# A helical minibinder against a DUF4440 protein

Our starting point was a minibinder of 63 residues, built around three helices. I would like to tell you how it sat on its target, a DUF4440 domain-containing protein from Acidobacteriaceae, but the prediction gave it no dependable position.

Here is the target, possibly a single domain of the protein: MKLNPKFALAASLTVLALSTTVHAEDLSRDILVRENMVWETFVGSQPNITAFKQLLAPDYLCIEATGVLMNEAENVDQLKILTFSSFQIHDPHVIRISAKSALIVARVHFEGTAGGQKMDGETLTSTVWIKQGKTWLAQLHQETFKK

And here is the starting design: EEISPEEFKEIFKDVKEAGKGFDPDNWEEDIEKLRERLNKKFGRDFTKSQVALFVRVVLLILQ

Every structure and outcome you will hear about was computed, and none was confirmed by experiment. A script chose the mutations, making each on the best design up to that point, which I will call the incumbent.

## The third helix and the first

We began in the binder's third helix with S49M. With the binder's placement uncertain, Ser49 had no contacts I could describe. Versus the incumbent, this variant was predicted to be the weaker binder. Its position was just as uncertain, so the structure offered no explanation, and serine stayed.

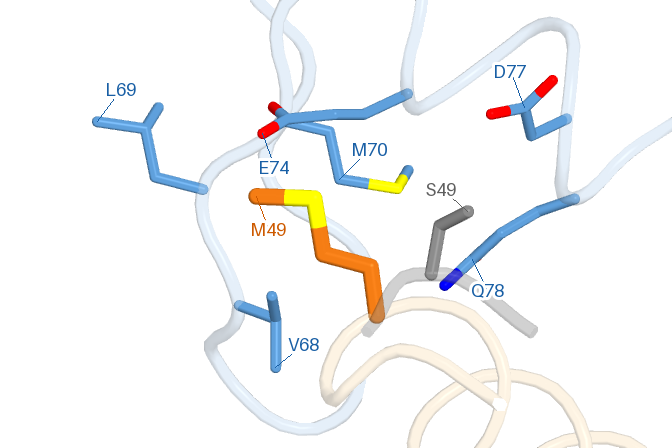
S49M near the target's Met70, Glu74, Asp77 and Gln78, with the old side chain gray, the new one orange and target residues blue, as in all the close-ups. These views use one predicted model apiece and draw its polar contacts as dashes; some don't hold up in repeat predictions, and the text doesn't count them.

Next came L62A, which trimmed a leucine at the far end of that helix, again with no known partner. In this variant, modelled binding was about as strong as in the incumbent. The binder still had no settled place, so we learned little about this position, and the mutation was not kept.

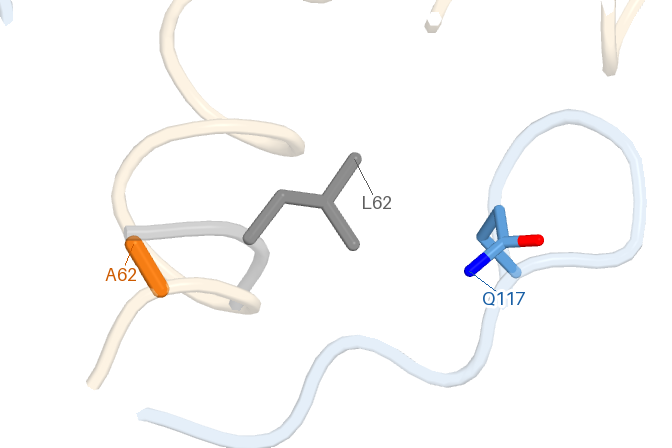
L62A beside the target's Gln117.

Then we moved to the first helix, where F8Q replaced an aromatic ring with a polar amide. Phe8, too, had no contacts we could trust. With F8Q, predicted binding went up. The binder now took a definite position, with Gln8 resting against the target's loop residues Gly115 and Gly116. Glycines leave the backbone exposed, and an amide probably suited that polar surface better than a bulky ring. F8Q became the incumbent.

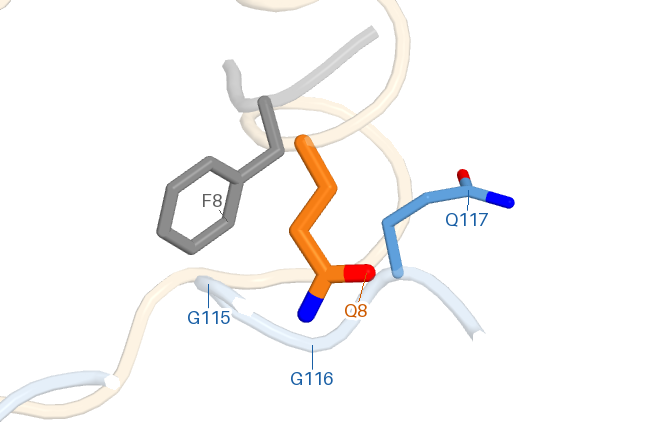
F8Q with the target's Gly115, Gly116 and Gln117.

## The middle and start of the third helix

Now we could see what the binder touched. Its Phe54 lay against Ile81, on a target helix, and F54M exchanged that ring for a flexible chain. Modelling suggested that the binder lost affinity for the target. Its placement became uncertain again. Methionine is hydrophobic too, so I would infer that the shape of phenylalanine mattered here. We kept Phe54.

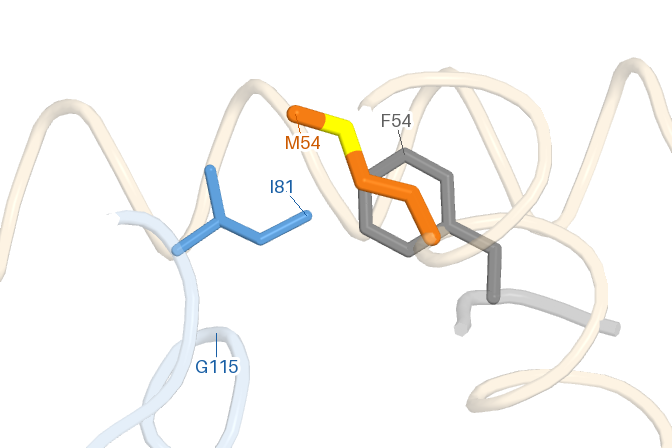
F54M with the target's Ile81 and Gly115.

Two residues earlier, the binder's Ala52 sat against Val68 on a target strand, and A52F put a large ring in place of its methyl group. Compared with the incumbent, this variant was predicted to be a much weaker binder. No reliable complex emerged. Most likely the space beside Val68 could hold a methyl group but not a ring, and alanine stayed.

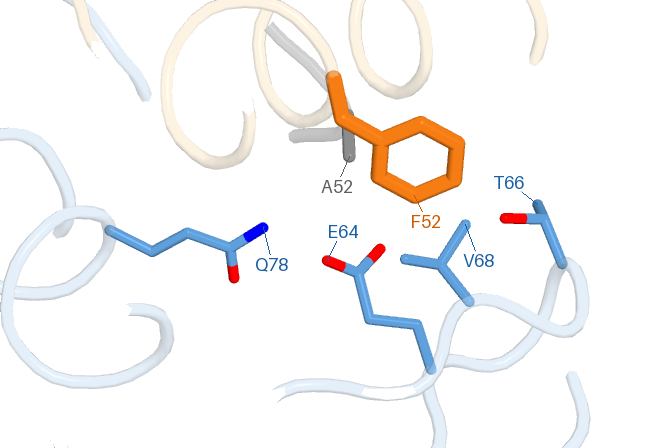
A52F among the target's Glu64, Thr66, Val68 and Gln78.

K48F also introduced phenylalanine, this time for a binder lysine that only grazed the target's Glu74. In this variant, computed binding was far weaker than in the incumbent. Again the binder lost its defined position. So light a contact hardly explains so large an effect, though a positive charge near a glutamate can help without close packing. Lys48 remained.

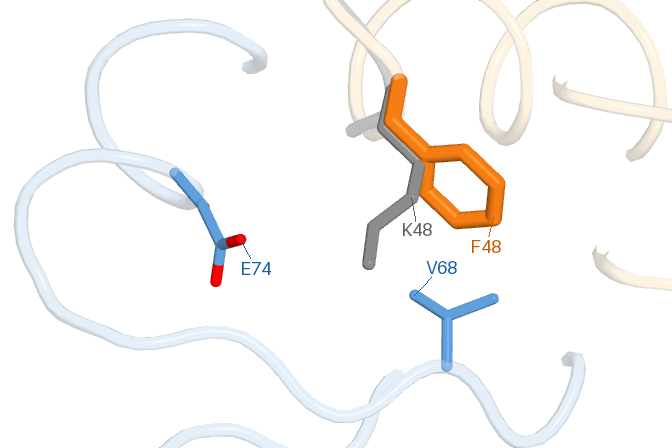
K48F near the target's Val68 and Glu74.

Further along the helix, R56K kept a positive charge but changed its shape. The binder's Arg56 had packed against the target's Ala65, Thr66 and Phe145 and formed a salt bridge with Glu143. With this mutation, predicted binding rose. Lys56 kept Phe145 and the bridge to Glu143, gave up Ala65 and Thr66, and both packed and paired with Glu64. Perhaps its compact charged tip fitted between the glutamates better than arginine's broad, flat one. The incumbent was now F8Q/R56K.

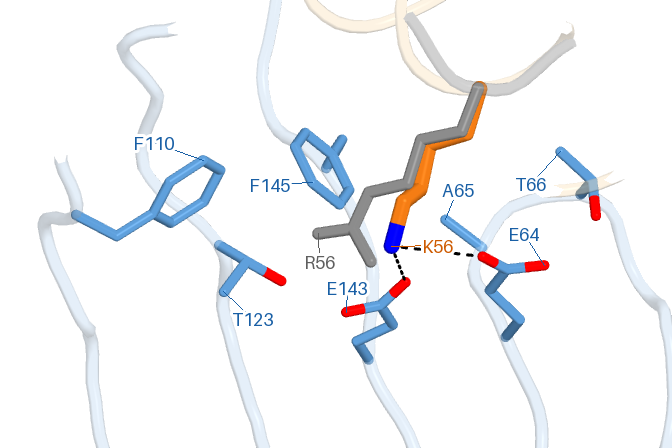
R56K with the target's Glu64, Ala65, Thr66, Glu143 and Phe145.

## The second helix

I31V removed a single carbon from the binder's second helix, where Ile31 just brushed the target's Thr66 and Val68. The modelling indicated that the binder lost a great deal of affinity. Val31 still brushed Val68, but some distance away the binder's Leu60 came off the target's Ala65, and its Ile61 came off Phe110. I suspect that Ile31 helped hold the binder's helices in register, so that a small change here shifted the binding face. Isoleucine stayed.

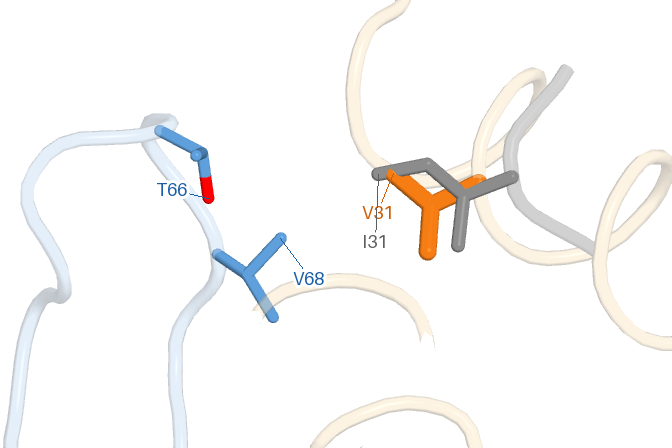
I31V beside the target's Thr66 and Val68.

## Around the target's glycine loop

Back in the first helix, Q8K swapped the amide for a positive charge. In the incumbent, Gln8 lay against the target's Gly115 and Gly116 and hydrogen-bonded to the Gly115 backbone. Set against that, the lysine variant was predicted to be the weaker binder. Lys8 touched only Gly116, and the hydrogen bond was gone. Being polar was apparently not enough, and the amide's fit to the loop seemed to count. We kept Gln8.

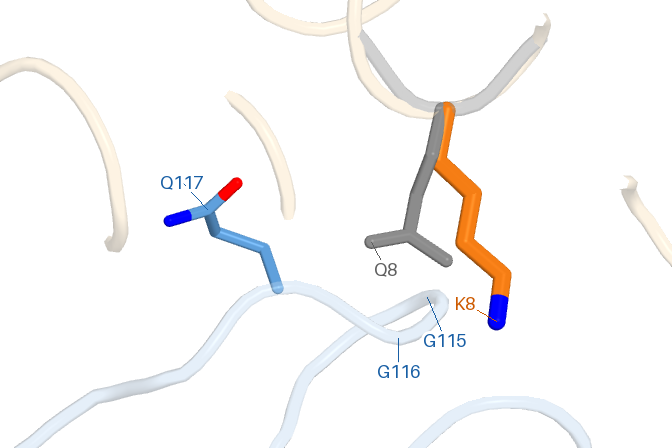
Q8K with the target's Gly115, Gly116 and Gln117.

In the third helix, Val57 made only glancing contact with the target's Ala114, Gln117 and Met119. V57T turned one of its methyl groups into a hydroxyl. In this variant, modelled binding was about as strong as in the incumbent.

Thr57 packed against Gln117 and Met119, while the binder's Leu59 reached Phe145 and its Leu60 reached Phe110 and Met119. In exchange, Leu53 left the target's Leu82, Leu60 left Ala65, and Lys56 lost its salt bridge to Glu64. The gains and losses may simply have cancelled, and valine stayed.

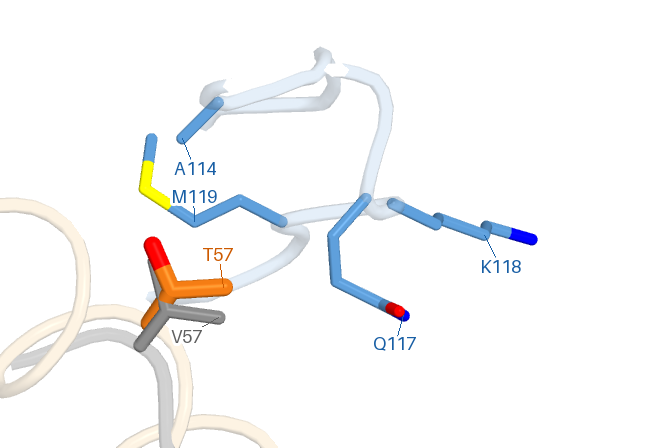
V57T with the target's Ala114, Gln117, Lys118 and Met119.

One turn further on, the binder's Ile61 lay on a hydrophobic patch formed by the target's Phe110, Met119 and Phe145. I61R put a long, charged side chain there. With I61R, predicted binding went up.

Arg61 left the patch and hydrogen-bonded to the target's Gln117 and the backbone of Lys118. Elsewhere, the binder's Gln8 gained a hydrogen bond to Gln117, Trp27 traded packing on Thr66 for a hydrogen bond to its backbone, and Leu59 reached Phe145. Leu60 lost Ala65, and Leu62 lost Gln117.

Notice that the patch was not left bare, because Leu60 covered it in this variant. Arginine could therefore probably add polar contacts at little cost in hydrophobic packing. F8Q/R56K/I61R became the incumbent.

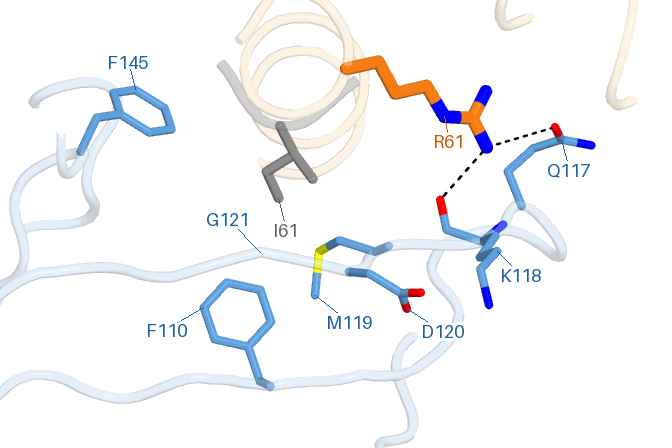
I61R with the target's Phe110, Gln117, Lys118, Met119 and Phe145.

## The target's helix and the neighbouring loop

The binder's Gln50 packed against the target's Asp77 and Ile81 and hydrogen-bonded to the Asp77 backbone. Q50R placed a positive charge beside that aspartate. Modelling suggested that the binder lost affinity. Yet Arg50 kept the backbone hydrogen bond and the Ile81 contact and added a salt bridge to Asp77, while the binder's Thr47 and Ser49 gained hydrogen bonds to the same aspartate. These contacts do not account for the result, which reminds us that a new salt bridge is no guarantee. Gln50 stayed.

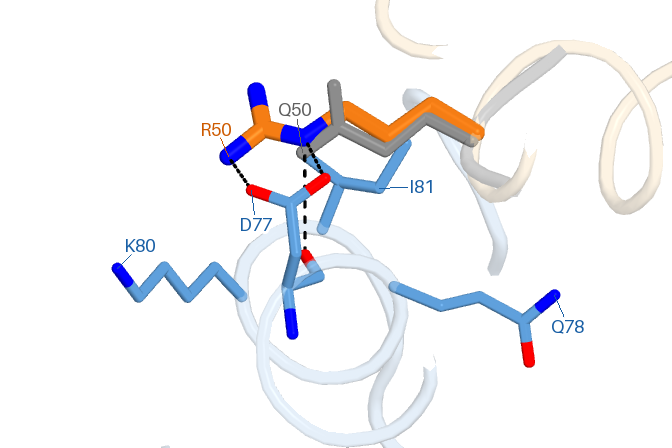
Q50R with the target's Asp77, Gln78, Lys80 and Ile81.

Q8K then came up again, on the new incumbent, where Gln8 packed against the target's Gly116 and Gln117 and hydrogen-bonded to Gln117. Versus the incumbent, this variant was predicted to bind more weakly. Lys8 once more touched only Gly116. In both backgrounds lysine had given up a hydrogen bond, though with different partners, which pointed to the amide as the useful feature. It was retained.

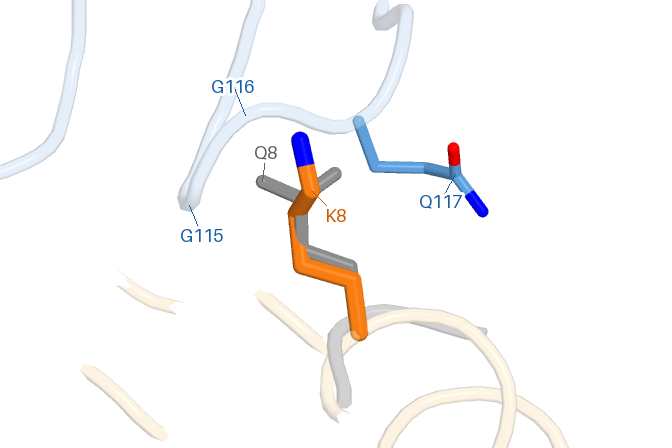
Q8K in the I61R background, with the target's Gly115, Gly116 and Gln117.

V57T also returned, with the binder's Val57 now packed against the target's Met119. In this variant, computed binding was about as strong as in the incumbent. Thr57 held the same contact, and the binder's Gln63 gained a hydrogen bond to the backbone of the target's Lys146. Valine and threonine have nearly the same shape, which may have been what this position needed. The incumbent stood.

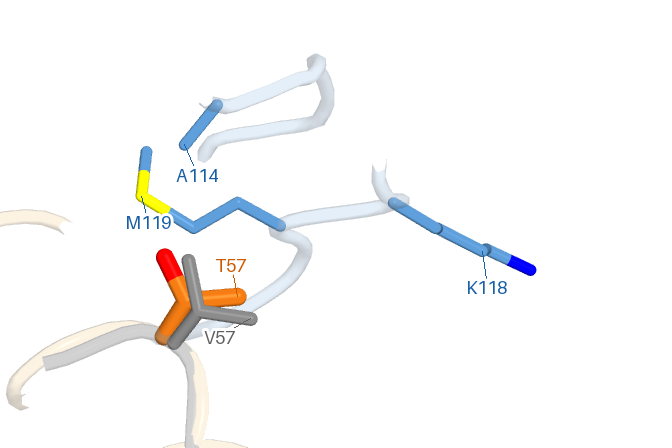
V57T in the I61R background, with the target's Ala114, Lys118 and Met119.

F54Y added a hydroxyl to the binder ring that lay on the target's Ile81. With this mutation, predicted binding went down. Tyr54 kept Ile81 and also reached Gly115, but the binder's Gln8 lost its packing on Gly116 and Gln117, along with its hydrogen bond. The hydroxyl may have crowded the loop that Gln8 relied on. Taken with the methionine result, this suggested a close fit for phenylalanine, which stayed.

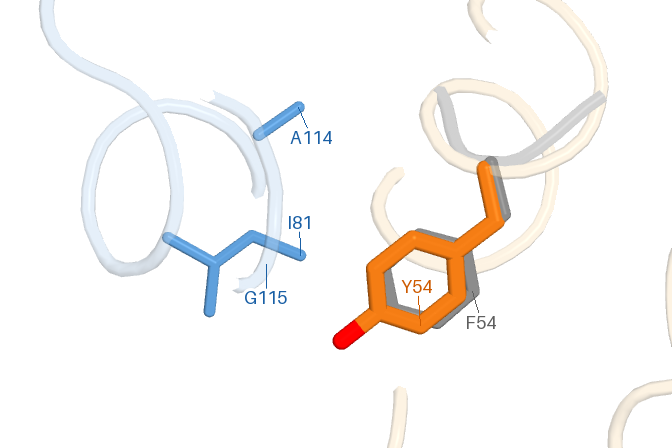
F54Y with the target's Ile81, Ala114 and Gly115.

## The rim beside Val68

In the binder's second helix, Glu28 only skimmed the target's Val68, and E28A removed its charge and most of its length. The modelling indicated that the binder roughly retained its affinity. Ala28 made no consistent contact with the target, so the glutamate had probably contributed little. The mutation was not carried forward.

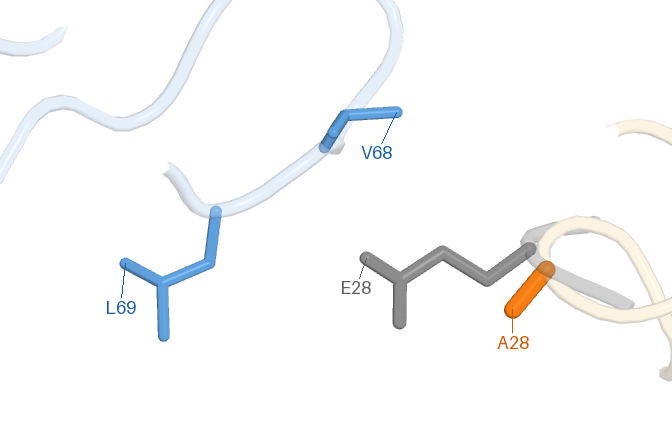
E28A near the target's Val68 and Leu69.

## The interface as a whole

The best design overall was F8Q/R56K/I61R. It was predicted to bind far better than the starting design, through a confidently modelled interface.

Here is its sequence: EEISPEEQKEIFKDVKEAGKGFDPDNWEEDIEKLRERLNKKFGRDFTKSQVALFVKVVLLRLQ

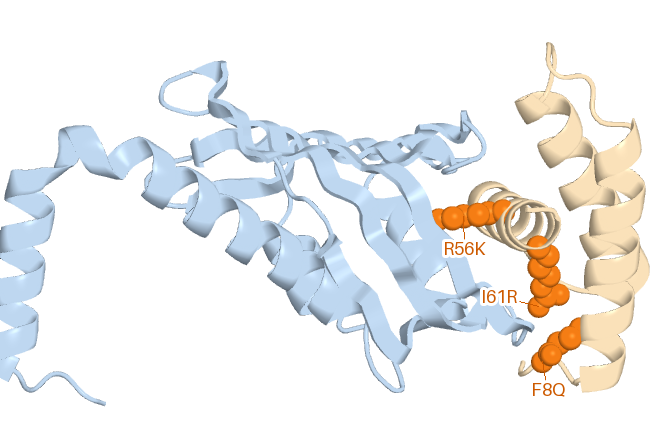
The whole final complex, with the target pale blue, the binder pale orange and the side chains that differ from the start as orange spheres.

So what did the predictions favor against this target? The binder's third helix carried most of the interface. Its hydrophobic contacts included Leu53 against the target's Ile81, Leu82 and Ala114, Phe54 on Ile81, Leu59 on Phe145, and Leu60 across Phe110, Met119 and Phe145. The leucines were never mutated, so their role is inferred from the structure alone. Binder position 52 favored the small alanine, and position 57 accepted either valine or threonine.

Around that core, the predictions favored particular polar side chains on the binder: glutamine at 8 for the glycine loop and Gln117, lysine at 56 beside Glu64 and Glu143, and arginine at 61 reaching Gln117 and the Lys118 backbone. Ser49 and Gln50 met the target's helix from Glu74 to Ile81, and Trp27 hydrogen-bonded to the Thr66 backbone.

Above all, the predictions argued against phenylalanine at binder positions 48 and 52 and against shortening Ile31 to valine. They also disfavored methionine or tyrosine at 54, lysine at 8, arginine at 50 and, before the binder had a settled position, methionine at 49. Remember that Lys48 and Ile31 hardly touched the target, so even a residue with little contact may be worth keeping.